Client: The target is a phosphodiesterase from the Telluria group: MRLSLHCVGGFTGPAGAQTRDVDVDSLPAAKGTRVRGLVQALDLAQLPPTLLKPRPQSWDFTYTLTIDDGTPRQVRFHLDAAPPALRELVEFIERT
The starting antibody Fv, numbered sequentially along each chain, is: VH: QVQLVQSGAEVKKPGASVKVSCKAFGYTFTTHYTHWVRQAPGQGLEWVGWIFPMSGETNYAQKFQGRVTMTRDTSISTAYMELSRLRSDDTAVYYCARERVVGLDLDIWGQGTMVTVSS VL: DIQMTQSPSSVSASVGDRVTIACRASESIGDDVNWYQQRPGKAPQLLIYAASDLHSGVPSRFSGSGSGTDFTLTINSLQPEDFATYYCQQYWSLSFTFGGGTKLEIK

A model of the two together, with the target as the first chain:
Amino acid sequence: MRLSLHCVGGFTGPAGAQTRDVDVDSLPAAKGTRVRGLVQALDLAQLPPTLLKPRPQSWDFTYTLTIDDGTPRQVRFHLDAAPPALRELVEFIERT
Amino acid sequence: QVQLVQSGAEVKKPGASVKVSCKAFGYTFTTHYTHWVRQAPGQGLEWVGWIFPMSGETNYAQKFQGRVTMTRDTSISTAYMELSRLRSDDTAVYYCARERVVGLDLDIWGQGTMVTVSS
Amino acid sequence: DIQMTQSPSSVSASVGDRVTIACRASESIGDDVNWYQQRPGKAPQLLIYAASDLHSGVPSRFSGSGSGTDFTLTINSLQPEDFATYYCQQYWSLSFTFGGGTKLEIK
């Protein structure tokens, strides 16, 4: 399972875009198990492909999370519009 | 208010079983691992195992494998731990604890349930 | 299983003292250590996660350090409410383990 987080926005706009990748299978076993649990929670929630604020600000970051375990799937979102499991995944990926 | 509320104290005879409940309040029960940790009188903390309420997946310490069963009821946000073939050295306070998501730390603990096993 | 060895098993100290508690893992575990405080008759409370990060509401006189196999909890300027038992805990493996505990007593 591979996670890819693409982040665009803030003061730098497209020129400041960042992508972070995590290979879940290479994590310590406890952390890998927890990340798979969060992904399962997102899949059960059946999220729409976009979760955007109704009134975004010019400094908001737009995230795209790609989850690839052989069946790649994406969600594009603002953090303030994201459910808890999605916010936790962003925090995890950004700390790695 | 985030909290875990456990069932009351139990007195059991050797060879019996005990089932302790742990009800979650104020958070999404299904997305957090729930752990069970016990403490015999005057002793340290001993990890028993965890359950992931979303899937029902469990992991038990080797010492308890074959005697412990962890279950949950997601409709009432409640975790259960059942310990069978009780013996006197199972006398302990049994805690449930919430794992913080992706923090792998136990940030909210129940009040504990005293289980006494005596002949 | 990963064994966590705490030392000392007990320590006597006075209010205002600096106290250091050690925890050693049986194998290298990065920074995957939590610290808990347990006051008499109470459930444990999280103090430190990821070896050195303070949990919300924990006083700044508590600090954690270490990586690999050797970890420490330090209390600077000990207060009366700090007399408790302290546990380290590893989360590197699927099976969690606690240290044997360190009881901090008033001198």

Consultant: Every structure and binding effect here comes from computation, not measurement.

Client: Heavy M54, in CDR-H2, rests against target A41 and L44. Assess whether M54F damages binding.

Consultant: It doesn't; predicted binding improves. The phenylalanine keeps target A41 and trades L44 for Q40. Its flat, rigid ring probably suits this helical surface better than a flexible methionine. This candidate becomes the best design so far.

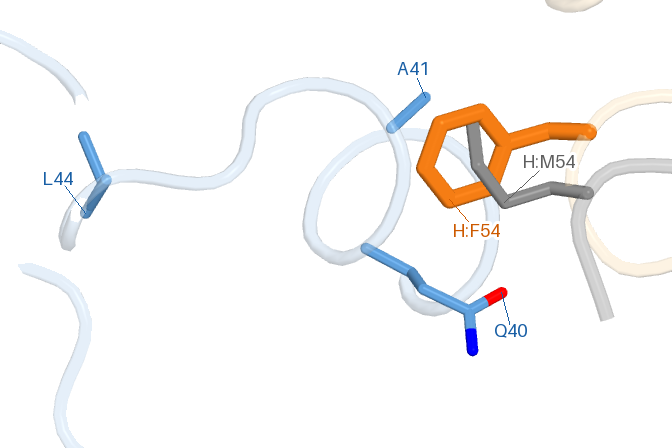
Heavy M54F with target Q40, A41 and L44, showing the old side chain in gray, the new in orange and target residues in blue. In every panel, a dashed line is a polar contact in that particular model; the discussion ignores those that don't recur across predictions.

Client: Next door, heavy S55 only grazes target Q40. Is the interaction likely to be reinforced by S55G?

Consultant: No, it is predicted to be undermined. Glycine makes no lasting contact with the target, and its flexibility may loosen the loop carrying heavy F54. Serine stays.

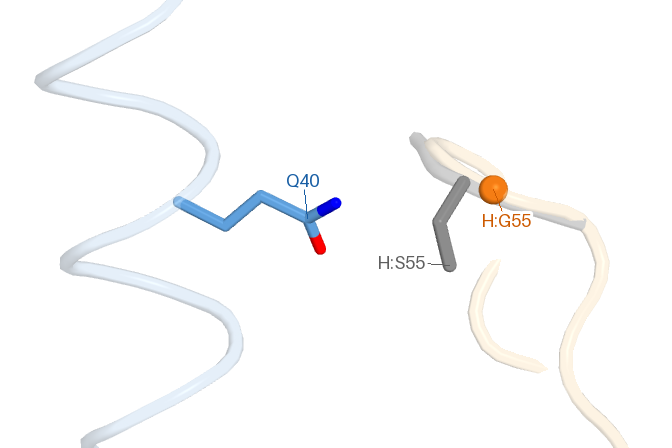
Heavy S55G with target Q40.

Client: Heavy E99, in CDR-H3, lies against target R34 and forms a salt bridge with it. Any binding penalty from E99V?

Consultant: Yes, a predicted penalty. Valine hardly reaches the arginine and cannot pair with its charge, which likely explains the loss. Glutamate is kept.

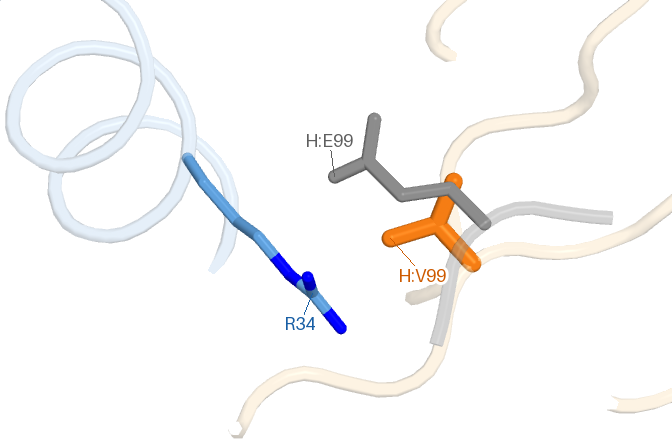
Heavy E99V with target R34.

Client: Back in CDR-H2, heavy F54 covers target Q40 and A41. Assess whether F54E damages binding.

Consultant: It does; modelled binding suffers. Glutamate retains only the contact with target A41. A charged group seems a poor substitute for a broad ring beside that nonpolar alanine, so phenylalanine remains.

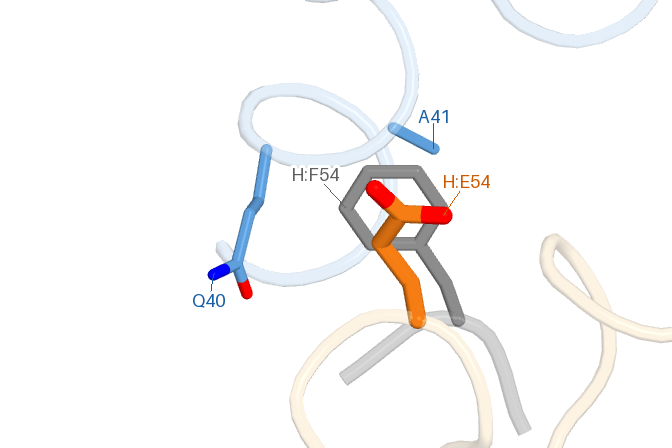
Heavy F54E with target Q40 and A41.

Client: Heavy T31, in CDR-H1, brushes target L38, A41 and A85. Is T31R likely to reinforce the interaction?

Consultant: Yes, the prediction is a reinforced interaction. Arginine leans on target P84 and forms a salt bridge with E88, so its reach and positive charge probably both help. Elsewhere, light W92 gains a backbone-to-backbone hydrogen bond with target A30. The mutation is carried forward.

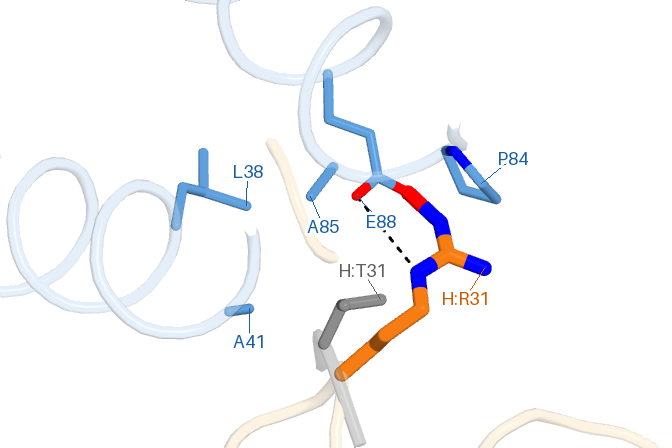
Heavy T31R with target L38, A41, P84, A85 and E88.

Client: Light S93, in CDR-L3, has only faint contact with target A30. Any binding penalty from S93T?

Consultant: None predicted, and no bonus either. Threonine skims target A29 and A30, and light W92 adds a backbone hydrogen bond with A29. These changes apparently count for little, and the best design so far keeps serine.

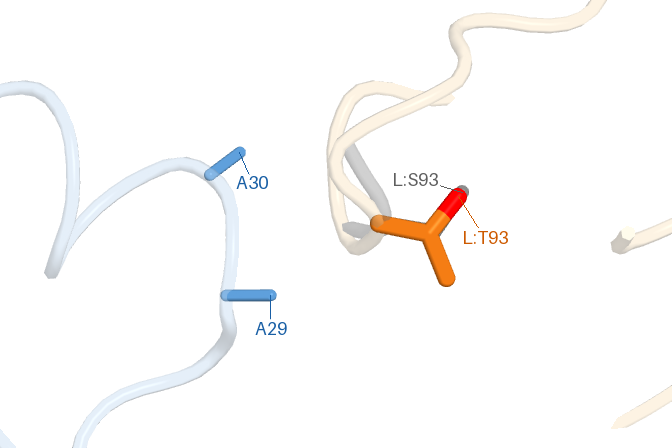
Light S93T with target A29 and A30.

Client: Heavy L104, in CDR-H3, nestles against target A30, K31 and R34. Assess whether L104Q damages binding.

Consultant: It does; predicted binding suffers badly. Of those partners, glutamine holds only R34, and the backbone bond between light W92 and target A30 disappears. Lysine and arginine have long hydrocarbon stems, which likely suit leucine better than a polar amide. Leucine stays.

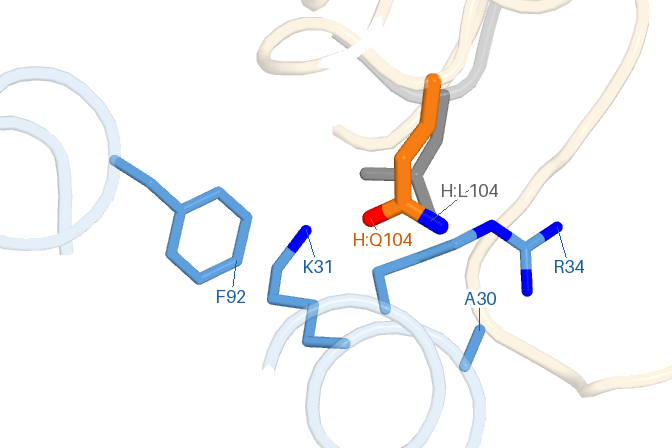
Heavy L104Q with target A30, K31, R34 and F92.

Client: Light L94, in CDR-L3, sits against target A29. Is the interaction likely to be reinforced by L94V?

Consultant: No, it is expected to stay as it is. Valine meets the same alanine, suggesting that leucine's extra length adds little. This candidate is set aside.

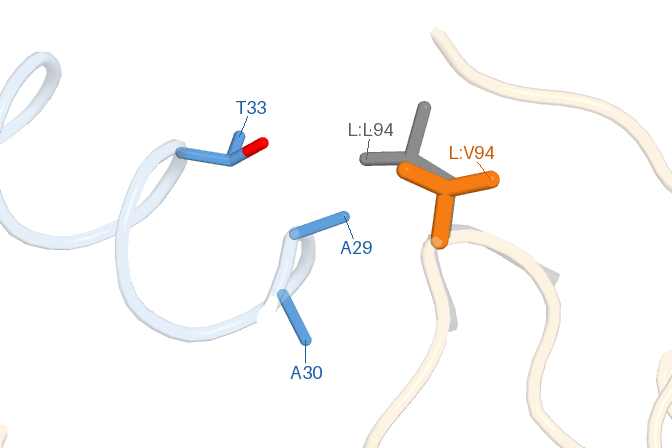
Light L94V with target A29, A30 and T33.

Client: In the best design so far, heavy V101 of CDR-H3 contacts target E88. Any binding penalty from V101Y?

Consultant: Yes, a large predicted penalty. Tyrosine touches target L38 and E88 and hydrogen-bonds to E91, while light W92 loses its backbone bond to target A30. The added contacts don't explain the drop, though the bulky ring may shift how the antibody sits. Valine is retained.

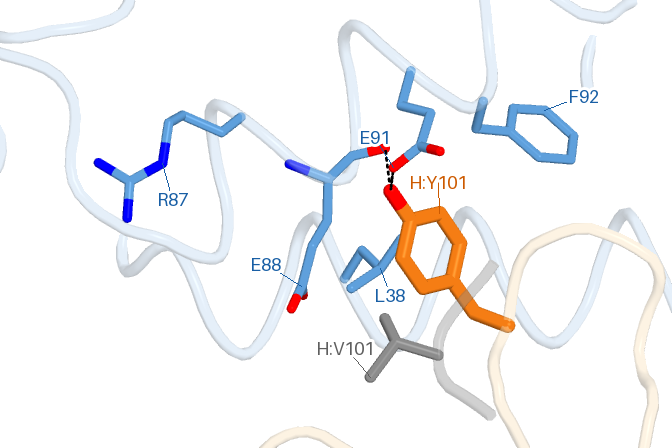
Heavy V101Y with target L38, R87, E88, E91 and F92.

Client: Heavy R31, in CDR-H1, rests on target P84 and pairs with E88. Assess whether R31W damages binding.

Consultant: It does; computed binding falls sharply. Tryptophan spreads over target A41, P84 and A85, but the salt bridge is gone, as is the backbone bond from light W92 to target A30. More nonpolar contact apparently cannot replace the charge pair, so arginine remains.

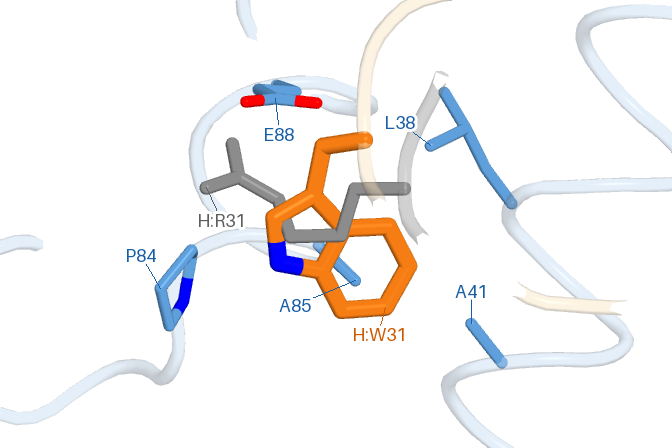
Heavy R31W with target L38, A41, P84, A85 and E88.

Client: Light L94 still lies against target A29. Is L94D likely to reinforce the interaction?

Consultant: Yes, reinforcement is predicted. Aspartate contacts target A30 and T33, hydrogen-bonds to T33 and forms a salt bridge with R34. Neither leucine nor valine can make those polar interactions, which probably accounts for the gain. This candidate is now the best design so far.

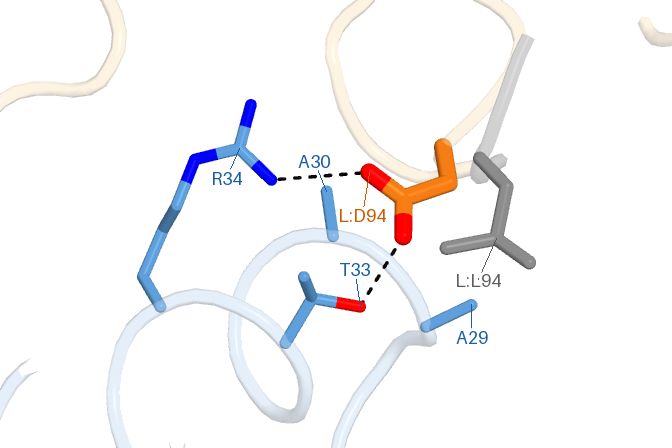
Light L94D with target A29, A30, T33 and R34.

Client: Heavy S55, in CDR-H2, makes just glancing contact with target Q40. Any binding penalty from S55N?

Consultant: None is expected, nor any bonus. Asparagine settles against target Q40 and hydrogen-bonds to it, while heavy L104 loses a contact with target F92. The changes may cancel, or the new bond may merely replace one to water. Serine is kept.

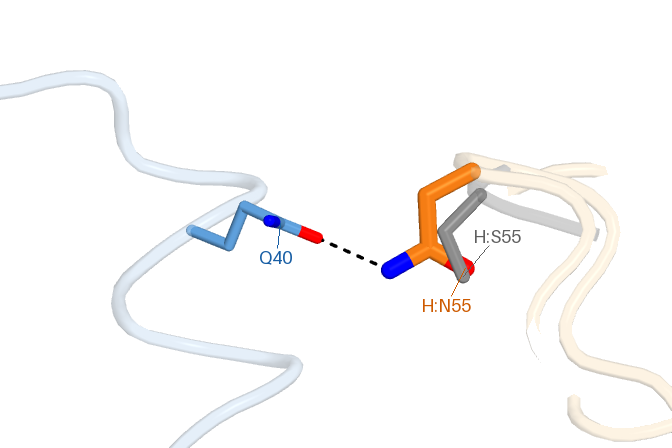
Heavy S55N with target Q40.

Client: Light W92, in CDR-L3, lies on target P28, and its backbone now hydrogen-bonds to those of A29 and A30. Assess whether W92F damages binding.

Consultant: It doesn't; modelled binding is stable. Phenylalanine keeps the contact with target P28 and the bond to A30, though not the one to A29. A smaller aromatic ring seems sufficient against the proline, but with no gain, tryptophan stays.

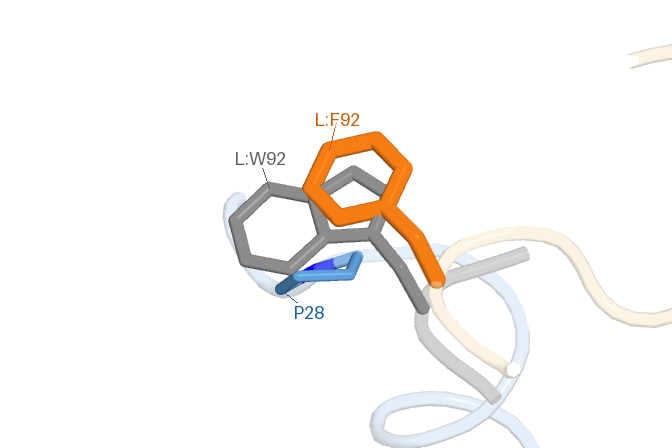
Light W92F with target P28.

Client: Heavy L104, in CDR-H3, now fits among target A30, K31, R34 and F92. Is the interaction likely to be reinforced by L104W?

Consultant: No, it is predicted to be severely undermined. This candidate cannot be placed reliably on the target, so its contacts are unknown. Tryptophan may simply be too big for the space, although that is conjecture. Leucine remains.

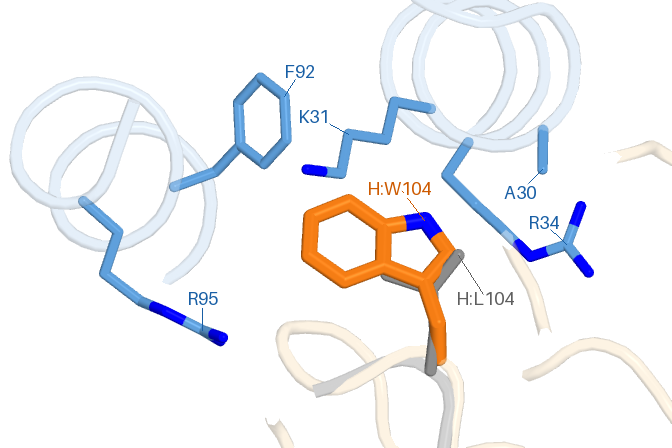
Heavy L104W with target A30, K31, R34, F92 and R95.

Client: Heavy G103, also in CDR-H3, scarcely reaches target R95. Any binding penalty from G103T?

Consultant: None; it's a predicted bonus. Threonine also only grazes target R95, so its own contacts don't explain the gain. However, heavy R100 no longer sits close to the like charge of target R95, and light D94 picks up a contact with target A29. Threonine may reshape or steady the loop and so ease repulsion. The mutation is kept.

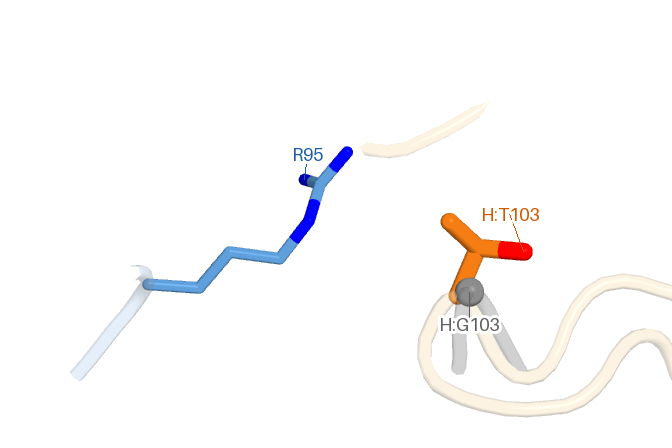
Heavy G103T with target R95.

Client: Which design ranks highest overall?

Consultant: The one combining heavy T31R, M54F and G103T with light L94D. Its predicted binding is far better than that of the start, and its interface is modelled with confidence.
Its sequence is: VH: QVQLVQSGAEVKKPGASVKVSCKAFGYTFTRHYTHWVRQAPGQGLEWVGWIFPFSGETNYAQKFQGRVTMTRDTSISTAYMELSRLRSDDTAVYYCARERVVTLDLDIWGQGTMVTVSS VL: DIQMTQSPSSVSASVGDRVTIACRASESIGDDVNWYQQRPGKAPQLLIYAASDLHSGVPSRFSGSGSGTDFTLTINSLQPEDFATYYCQQYWSDSFTFGGGTKLEIK

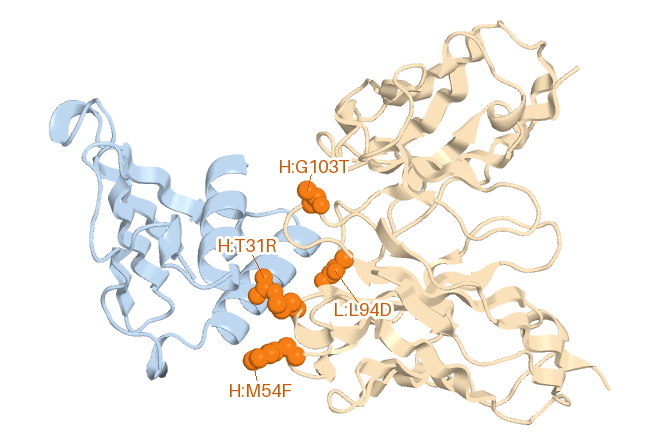
The whole final complex, with the target in pale blue, the binder in pale orange and side chains that differ from the start as orange spheres.

Client: What does this target want from a binder?

Consultant: The predictions favor matching the charges on its helices. Acidic heavy E99 and light D94 both pair with target R34, light D32 pairs with target K31, and basic heavy R31 reaches target E88.

They also favor nonpolar side chains of modest size in CDR-H3: valine at heavy 101, and leucine at heavy 104 against target A30, K31 and R34. Threonine is preferred to glycine at heavy 103, perhaps through loop shape. Aromatic rings suit heavy 54, over target Q40 and A41, and light 92, where tryptophan or phenylalanine meets target P28. Heavy Y33, W50 and F52 together cover target T33, R34 and G37, and heavy V102 contacts target E88, E91 and F92, though no candidate tests these four positions or light D32.

The changes to avoid, by these predictions, are removing the salt bridges at heavy 31 or 99, putting a large ring at heavy 101 or 104, and using glutamine at heavy 104, glutamate at heavy 54 or glycine at heavy 55. An extra contact or hydrogen bond alone does not ensure better predicted binding; the side chain's size and charge also need to suit the site.